# Design review: a nanobody against a *Sulfobacillus* response regulatory domain

The starting design was a 119-residue nanobody (VHH) that had no reliably predicted position on its target, a response regulatory domain-containing protein from *Sulfobacillus thermosulfidooxidans*. All structures and outcomes here were computed, and none was tested experimentally.

Target sequence: MAIPGLVLIAEPQLMLHDLWASQLNALGLAWELVDPVKTLTNSQISEAQWLLLDASFGLEQVPAWLRAYPSLHVIVMSWDKEIQDFLPSHDRLSFLNKSSLKNRAALTQIFSHTTTSSL

Starting nanobody: EVQLLESGGGLVQPGGSLRLSCAASGRTLSNFGLAWFRQAPGKERELVSEISPNGSTKYADSVKGRFTISRDNSKNTLYLQMNSLKPEDTAVYYCNALPFLLELLDNYWGQGTLVTVSS

In silico complex, binder last:
Amino acid sequence: MAIPGLVLIAEPQLMLHDLWASQLNALGLAWELVDPVKTLTNSQISEAQWLLLDASFGLEQVPAWLRAYPSLHVIVMSWDKEIQDFLPSHDRLSFLNKSSLKNRAALTQIFSHTTTSSL
Amino acid sequence: EVQLLESGGGLVQPGGSLRLSCAASGRTLSNFGLAWFRQAPGKERELVSEISPNGSTKYADSVKGRFTISRDNSKNTLYLQMNSLKPEDTAVYYCNALPFLLELLDNYWGQGTLVTVSS
């Protein structure tokens, strides 16, 4: 299933960059590795639909980013499942446990949940 | 199945040095990507350094030039040499092992070793 859109990836582990590329390419998604603070604070994105944000970058700016970019979906990712318990409820905010990164079905579900067009 | 056990943490004054070790059992680590993460009180777990199976290394900007990651495959052990320690380096340090050759991402963690840097 192809899921159109640009995914911004904030991933601190270089060893995972090729794996993210492989998974997103298989889903038919365009992607870009970014420094999330620099990219989103400077308003340099034009058509990004998703931000995969490793929690180690800090989460305090996420509410402001969701407000500033009404079409952006933020997926907070972490090896630590407990991070999910600290996320506020928001229609465009979700959590990914990084142990699921190779699980193509889990990734498809996350990106399908944020893509609602059915025409 | 891999079990990881960190050691070498302790109390040290600013400017001091420590060497952390992570001993593995269950499987050899030669085909694993290995990393050190740390978690300071009230903060998310963050990547400190990683070393690939081929020996390539990467460091967080905050530790570059002060910390050295290494592995000894004959002893099935990962090391972190920490020099010029600062109070900001105070954290629980975790060993991480990531198999590149498995179909599922089986991420292994140690229990952690505490490093305290204080005057």

Numbering runs sequentially along each chain and follows no antibody scheme. Every mutation was in the binder, and each mutant was built on the best design so far.

## 1. L102F+E103K

This mutant put an aromatic ring and a charge reversal into CDR3, where neither L102 nor E103 had a known partner. It was predicted to underperform the starting design and was dropped. Its placement remained uncertain, so no contact explained the decline.

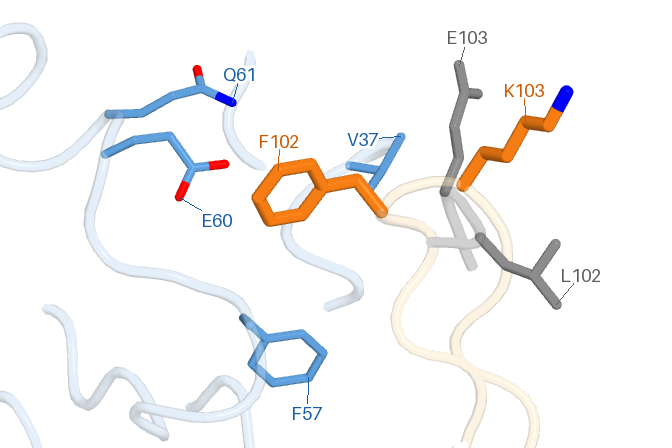
L102F+E103K overlaid near target V37, F57, E60 and Q61, with old side chains gray, new ones orange and target residues blue. These views use one predicted model apiece and draw its polar contacts as dashes; the text goes by what most predictions agree on, which may be fewer bonds.

## 2. P99T+L104Y

In CDR3, a rigid proline became threonine and a leucine became tyrosine, both at positions without established contacts. The pair was predicted to be roughly binding-neutral. The pose stayed unresolved, and the starting design was retained.

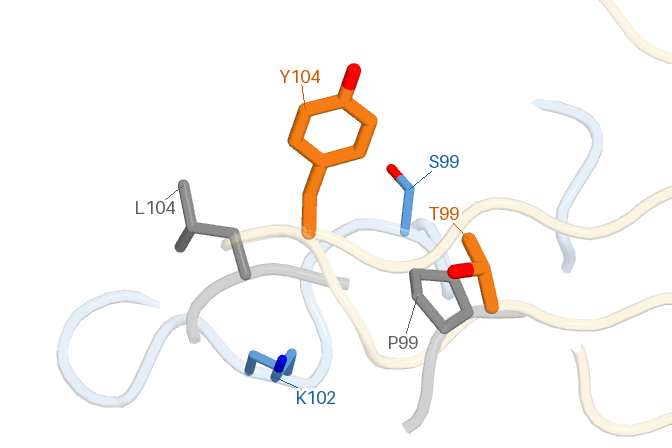
P99T+L104Y with target S99 and K102.

## 3. E50L+F100T

The mutations removed a charge from CDR2 and an aromatic ring from CDR3, neither yet assigned a target partner. Predicted affinity declined. With no dependable pose, the loss could not be traced to either change.

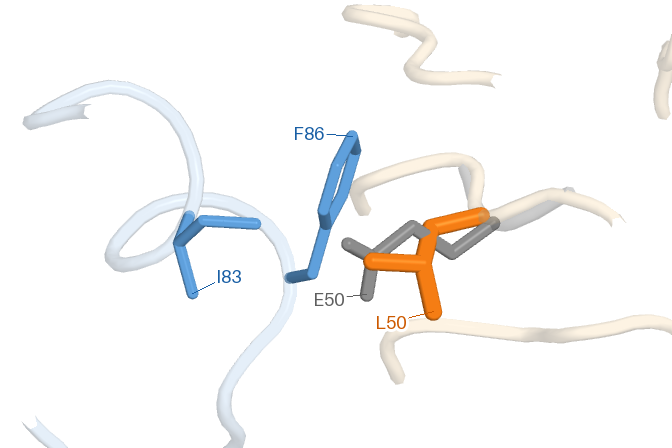
An overlay at E50L, with target I83 and F86.

## 4. K58W+L105Y

Large aromatics replaced K58 in CDR2 and L105 in CDR3, whose contacts were unknown. Per the model, this probably lowered affinity. The added nonpolar surface did not give the binder a defined site.

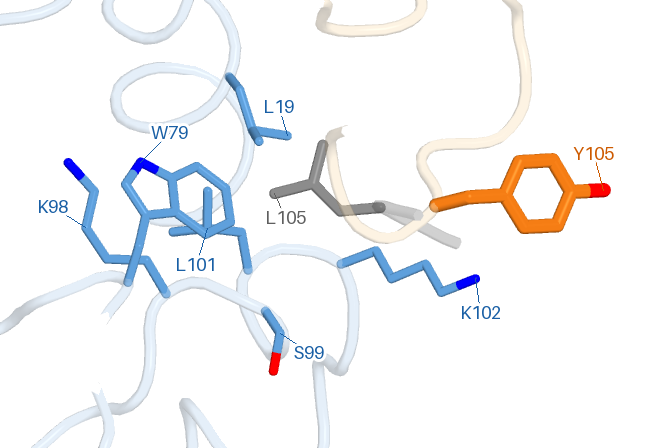
L105Y with target L19, W79, L101 and K102.

## 5. E50S+I51T

Two CDR2 neighbours with no identified partners became small hydroxyl-bearing residues. Predicted target engagement fell relative to the starting design. Docking was again too uncertain to show why.

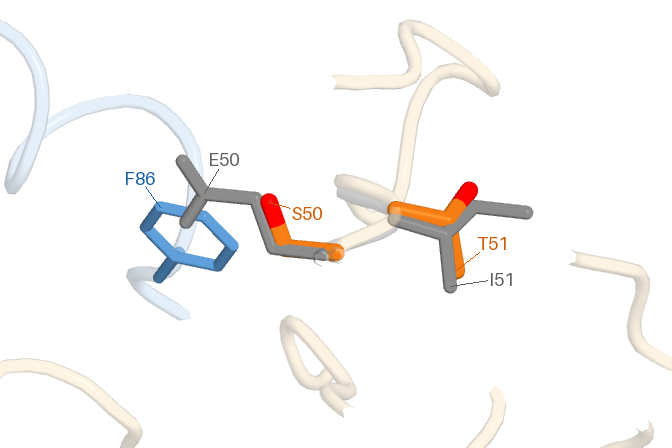
An overlay at E50S+I51T, with target F86.

## 6. G33P+L105W

Proline replaced a flexible CDR1 glycine, and tryptophan replaced L105 in CDR3; neither original residue had a reliable contact. The mutations left a weaker predicted binder, still unplaced. Backbone restriction or added bulk might have been responsible.

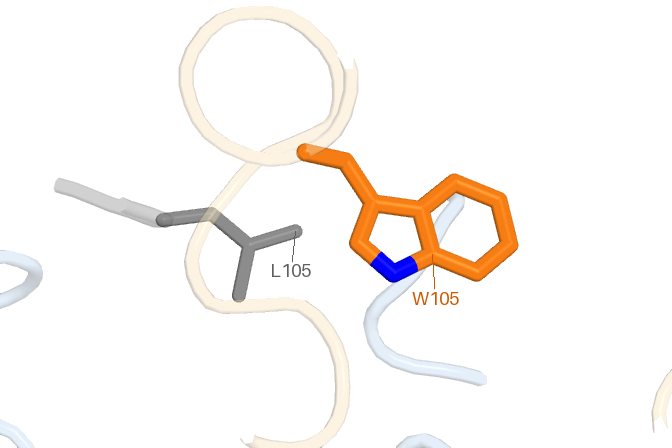
An overlay at L105W, with no target residue close enough to draw.

## 7. L98F+L104I+N107G

This mutant added a ring, shifted a branch point and removed a side chain at CDR3 positions with no known contacts. It was predicted to underperform the starting design, which remained the best design so far. No trustworthy interface emerged to explain the result.

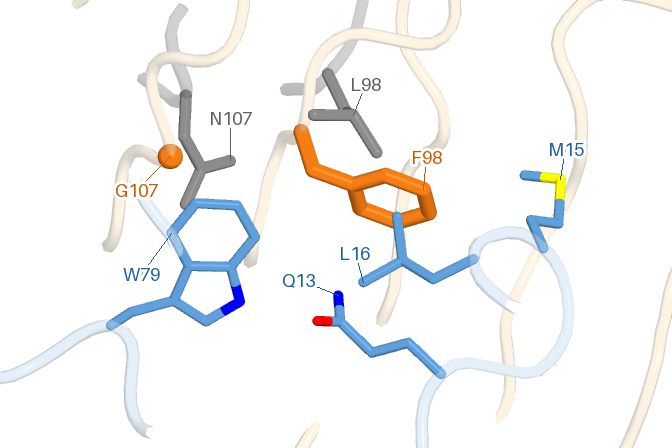
L98F+N107G with target Q13, M15, L16 and W79.

## 8. S56T+K58N

In CDR2, S56 gained a methyl group and the long, positive K58 became a short, neutral amide. Neither had a defined partner beforehand. The pair was predicted to help binding greatly and was carried forward.

The binder now had a credible pose. Its N58 hydrogen-bonded to the backbone of target P12 and lay against target L14, while T56 made no persistent contact. Asparagine plausibly suited this spot because it could satisfy an exposed backbone group beside a nonpolar side chain. That made K58N the likelier contributor, although it was never tested alone.

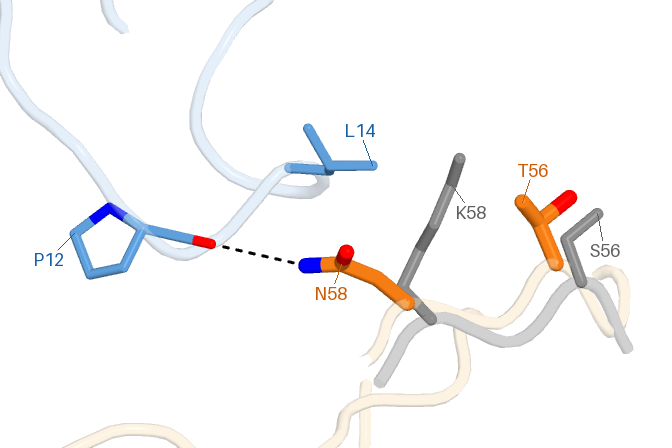
S56T+K58N with target P12 and L14.

## 9. G33L+E50K+L98S

Binder G33 in CDR1 had only grazed target M15, while L98 in CDR3 rested against it. E50 in CDR2 lay along target Q13, L14 and M15, hydrogen-bonding to Q13 and to the backbone of the other two. For this mutant, predicted affinity declined sharply, and the pose became unreliable.

Lysine could not have replaced glutamate as an acceptor for backbone NH groups. Leucine at 33 may also have crowded M15, while serine at 98 offered it less nonpolar cover. Any of these could have contributed.

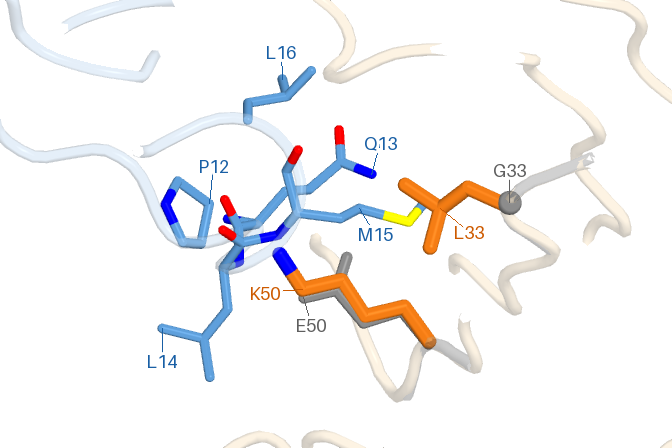
An overlay at G33L+E50K, with target P12, Q13, L14, M15 and L16.

## 10. N58R+L105M

Binder N58 had engaged target P12 and L14, and L105 in CDR3 had nestled among target L19, W79, L101 and K102. Per the model, the two mutations probably lowered affinity by a large margin.

No well-defined pose survived. Arginine restored a long, positive side chain at 58, perhaps too long for the backbone hydrogen bond. Flexible methionine may also have fitted its patch less snugly than branched leucine.

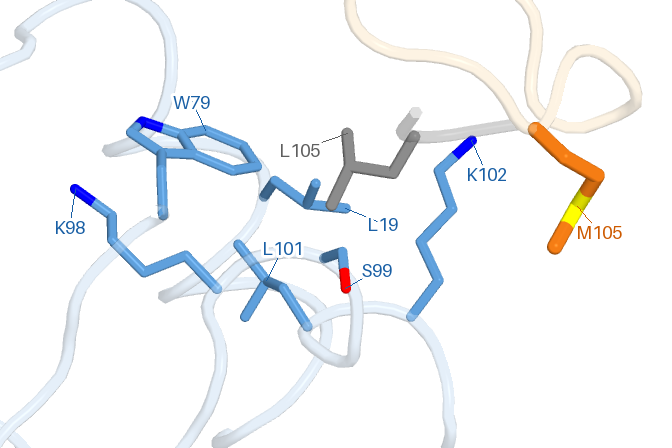
An overlay at L105M, with target L19, W79, L101 and K102.

## 11. S52L+P99L

Leucines replaced S52 in CDR2 and P99 in CDR3, neither of which had touched the target consistently. Predicted engagement improved over the best design so far, and both were kept.

Binder L52 now met target L14, probably helping to bury its nonpolar surface. L99 found no lasting partner, though removing proline may have relaxed the loop. Binder N96 gained a hydrogen bond to target Q13, and binder E103 a salt bridge to target R104. In exchange, binder E50 lost its packing against target M15, binder L105 left target L19, and binder L102 lost a backbone hydrogen bond to target K102.

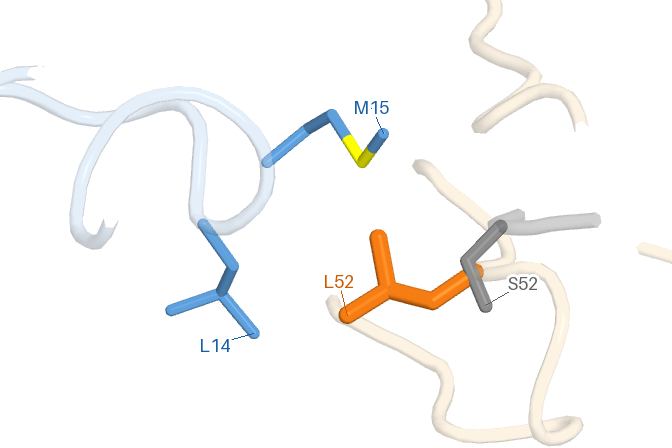
S52L with target L14 and M15.

## 12. E50P+N107D

Binder E50 had lain against target Q13 and L14 and hydrogen-bonded to the backbone of L14 and M15. N107 in CDR3 had touched target W79. The mutations left a far weaker predicted binder, with no secure placement.

Proline offered no side-chain acceptor and may have distorted the strand. Aspartate also put a charge beside W79, so the damage could not be assigned to position 50 alone.

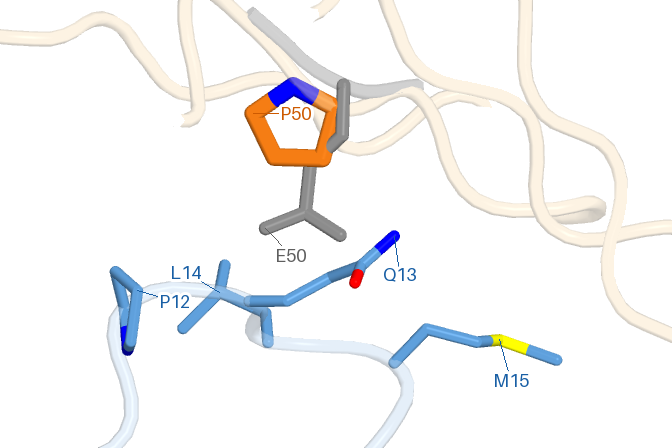
An overlay at E50P, with target P12, Q13, L14 and M15.

## 13. E50L+N58V

Aliphatic side chains replaced the CDR2 residues that had hydrogen-bonded to the target backbone, E50 at L14 and M15 and N58 at P12. The mutant was predicted to fall far below the best design so far.

Its docking was no longer dependable. Neither new side chain could form hydrogen bonds, which suggested that this stretch needed polar partners despite its hydrophobic side chains.

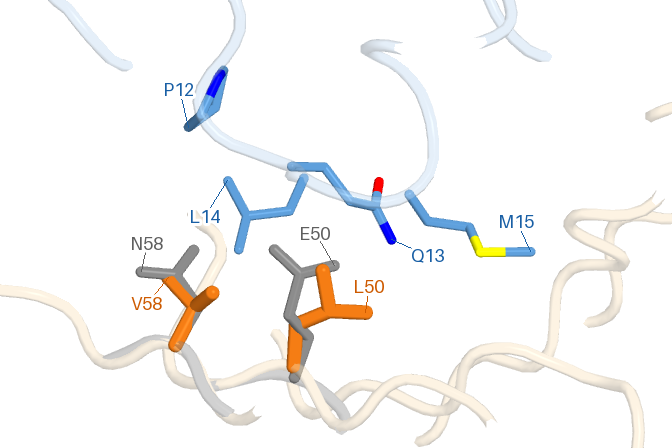
An overlay at E50L+N58V, with target P12, Q13, L14 and M15.

## 14. F100I+L101T+L102D

In CDR3, F100 had leaned on target L19, while binder L101 and L102 had no stable partners. The three mutations were predicted to help binding and were carried forward.

Binder I100 reached both M15 and L19 of the target, and T101 and D102 each made a backbone hydrogen bond with target K102. Binder P53 also met target M15, and L105 settled against target S99 and K102, although the E103 salt bridge disappeared. Trading unengaged leucines for polar residues may have reseated the loop. Aspartate could complement the nearby lysine, but no salt bridge between them appeared.

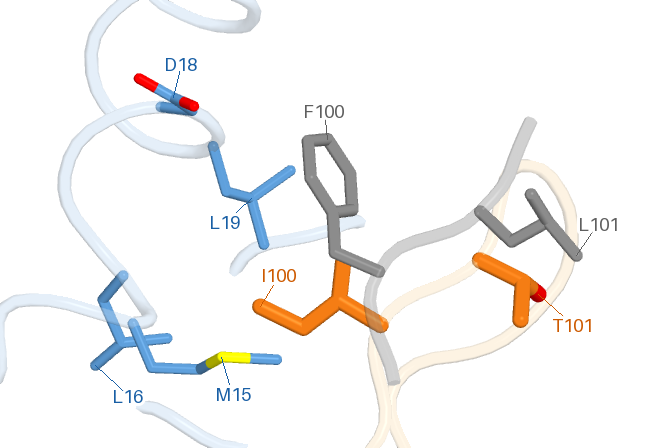
F100I+L101T with target M15, L16, D18 and L19.

## 15. G33S+I100F

This mutant enlarged G33 in CDR1, which had just brushed target M15, and restored phenylalanine in place of I100, which had contacted target M15 and L19. Predicted affinity declined, and the mutant was dropped.

S33 now pressed against M15, and F100 kept both partners. However, binder P53 lost M15, and binder N96 lost its hydrogen bond to target Q13. Extra bulk around M15, from either mutation, may have nudged the binder out of position.

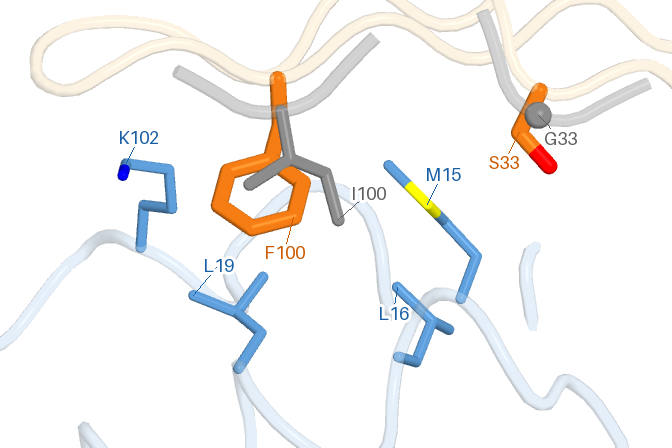
G33S+I100F with target M15, L16, L19 and K102.

## 16. L29V+E103D

Both side chains were shortened: L29 in CDR1 had no regular target contact, and E103 in CDR3 only skimmed target K102. Per the model, this probably left affinity about unchanged, and the mutant was not adopted.

V29 stayed uninvolved and D103 remained marginal, consistent with both positions being peripheral. Binder L105 gained contact with target W79 without an evident overall benefit.

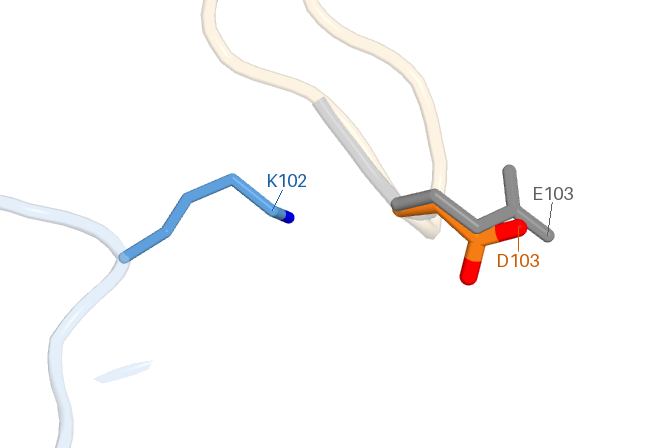
E103D with target K102.

## The final design

The best design overall was mutant 14, carrying S52L+S56T+K58N+P99L+F100I+L101T+L102D. It was predicted to bind far better than the start, through a confidently modelled interface.

Final sequence: EVQLLESGGGLVQPGGSLRLSCAASGRTLSNFGLAWFRQAPGKERELVSEILPNGTTNYADSVKGRFTISRDNSKNTLYLQMNSLKPEDTAVYYCNALLITDELLDNYWGQGTLVTVSS

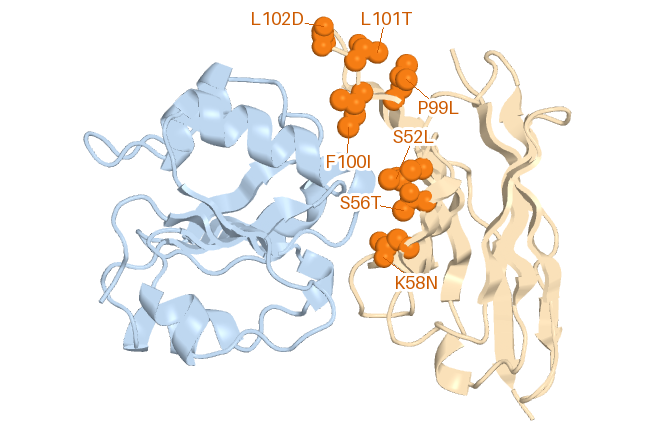
The final complex, with the target pale blue, the binder pale orange and side chains that differ from the start as orange spheres.

## What this target wants

The predictions favored short polar or acidic anchors for the target backbone from P12 to M15, supplied by binder N58 and E50, with N96 bonding to the target's Q13. Nonpolar side chains surrounded these anchors: binder L52 on target L14, P53 on M15, I100 on M15 and L19, and L98 on M15, L16 and W79.

Binder F37, N107 and W109 also covered target W79. At target K102, the predictions favored a CDR3 offering backbone hydrogen bonds from T101 and D102, with leucine at 105 alongside. Framework contacts completed the site: binder F37 on target Q13, L47 on P12, D61 on V37, and E44 on A55 and I83.

The changes to avoid were replacing E50, putting long, aromatic or purely nonpolar residues at 58, enlarging G33, and substituting L98 or L105. Every mutant containing one of these fared worse in prediction, but each carried other mutations too, so the individual preferences remained inferences.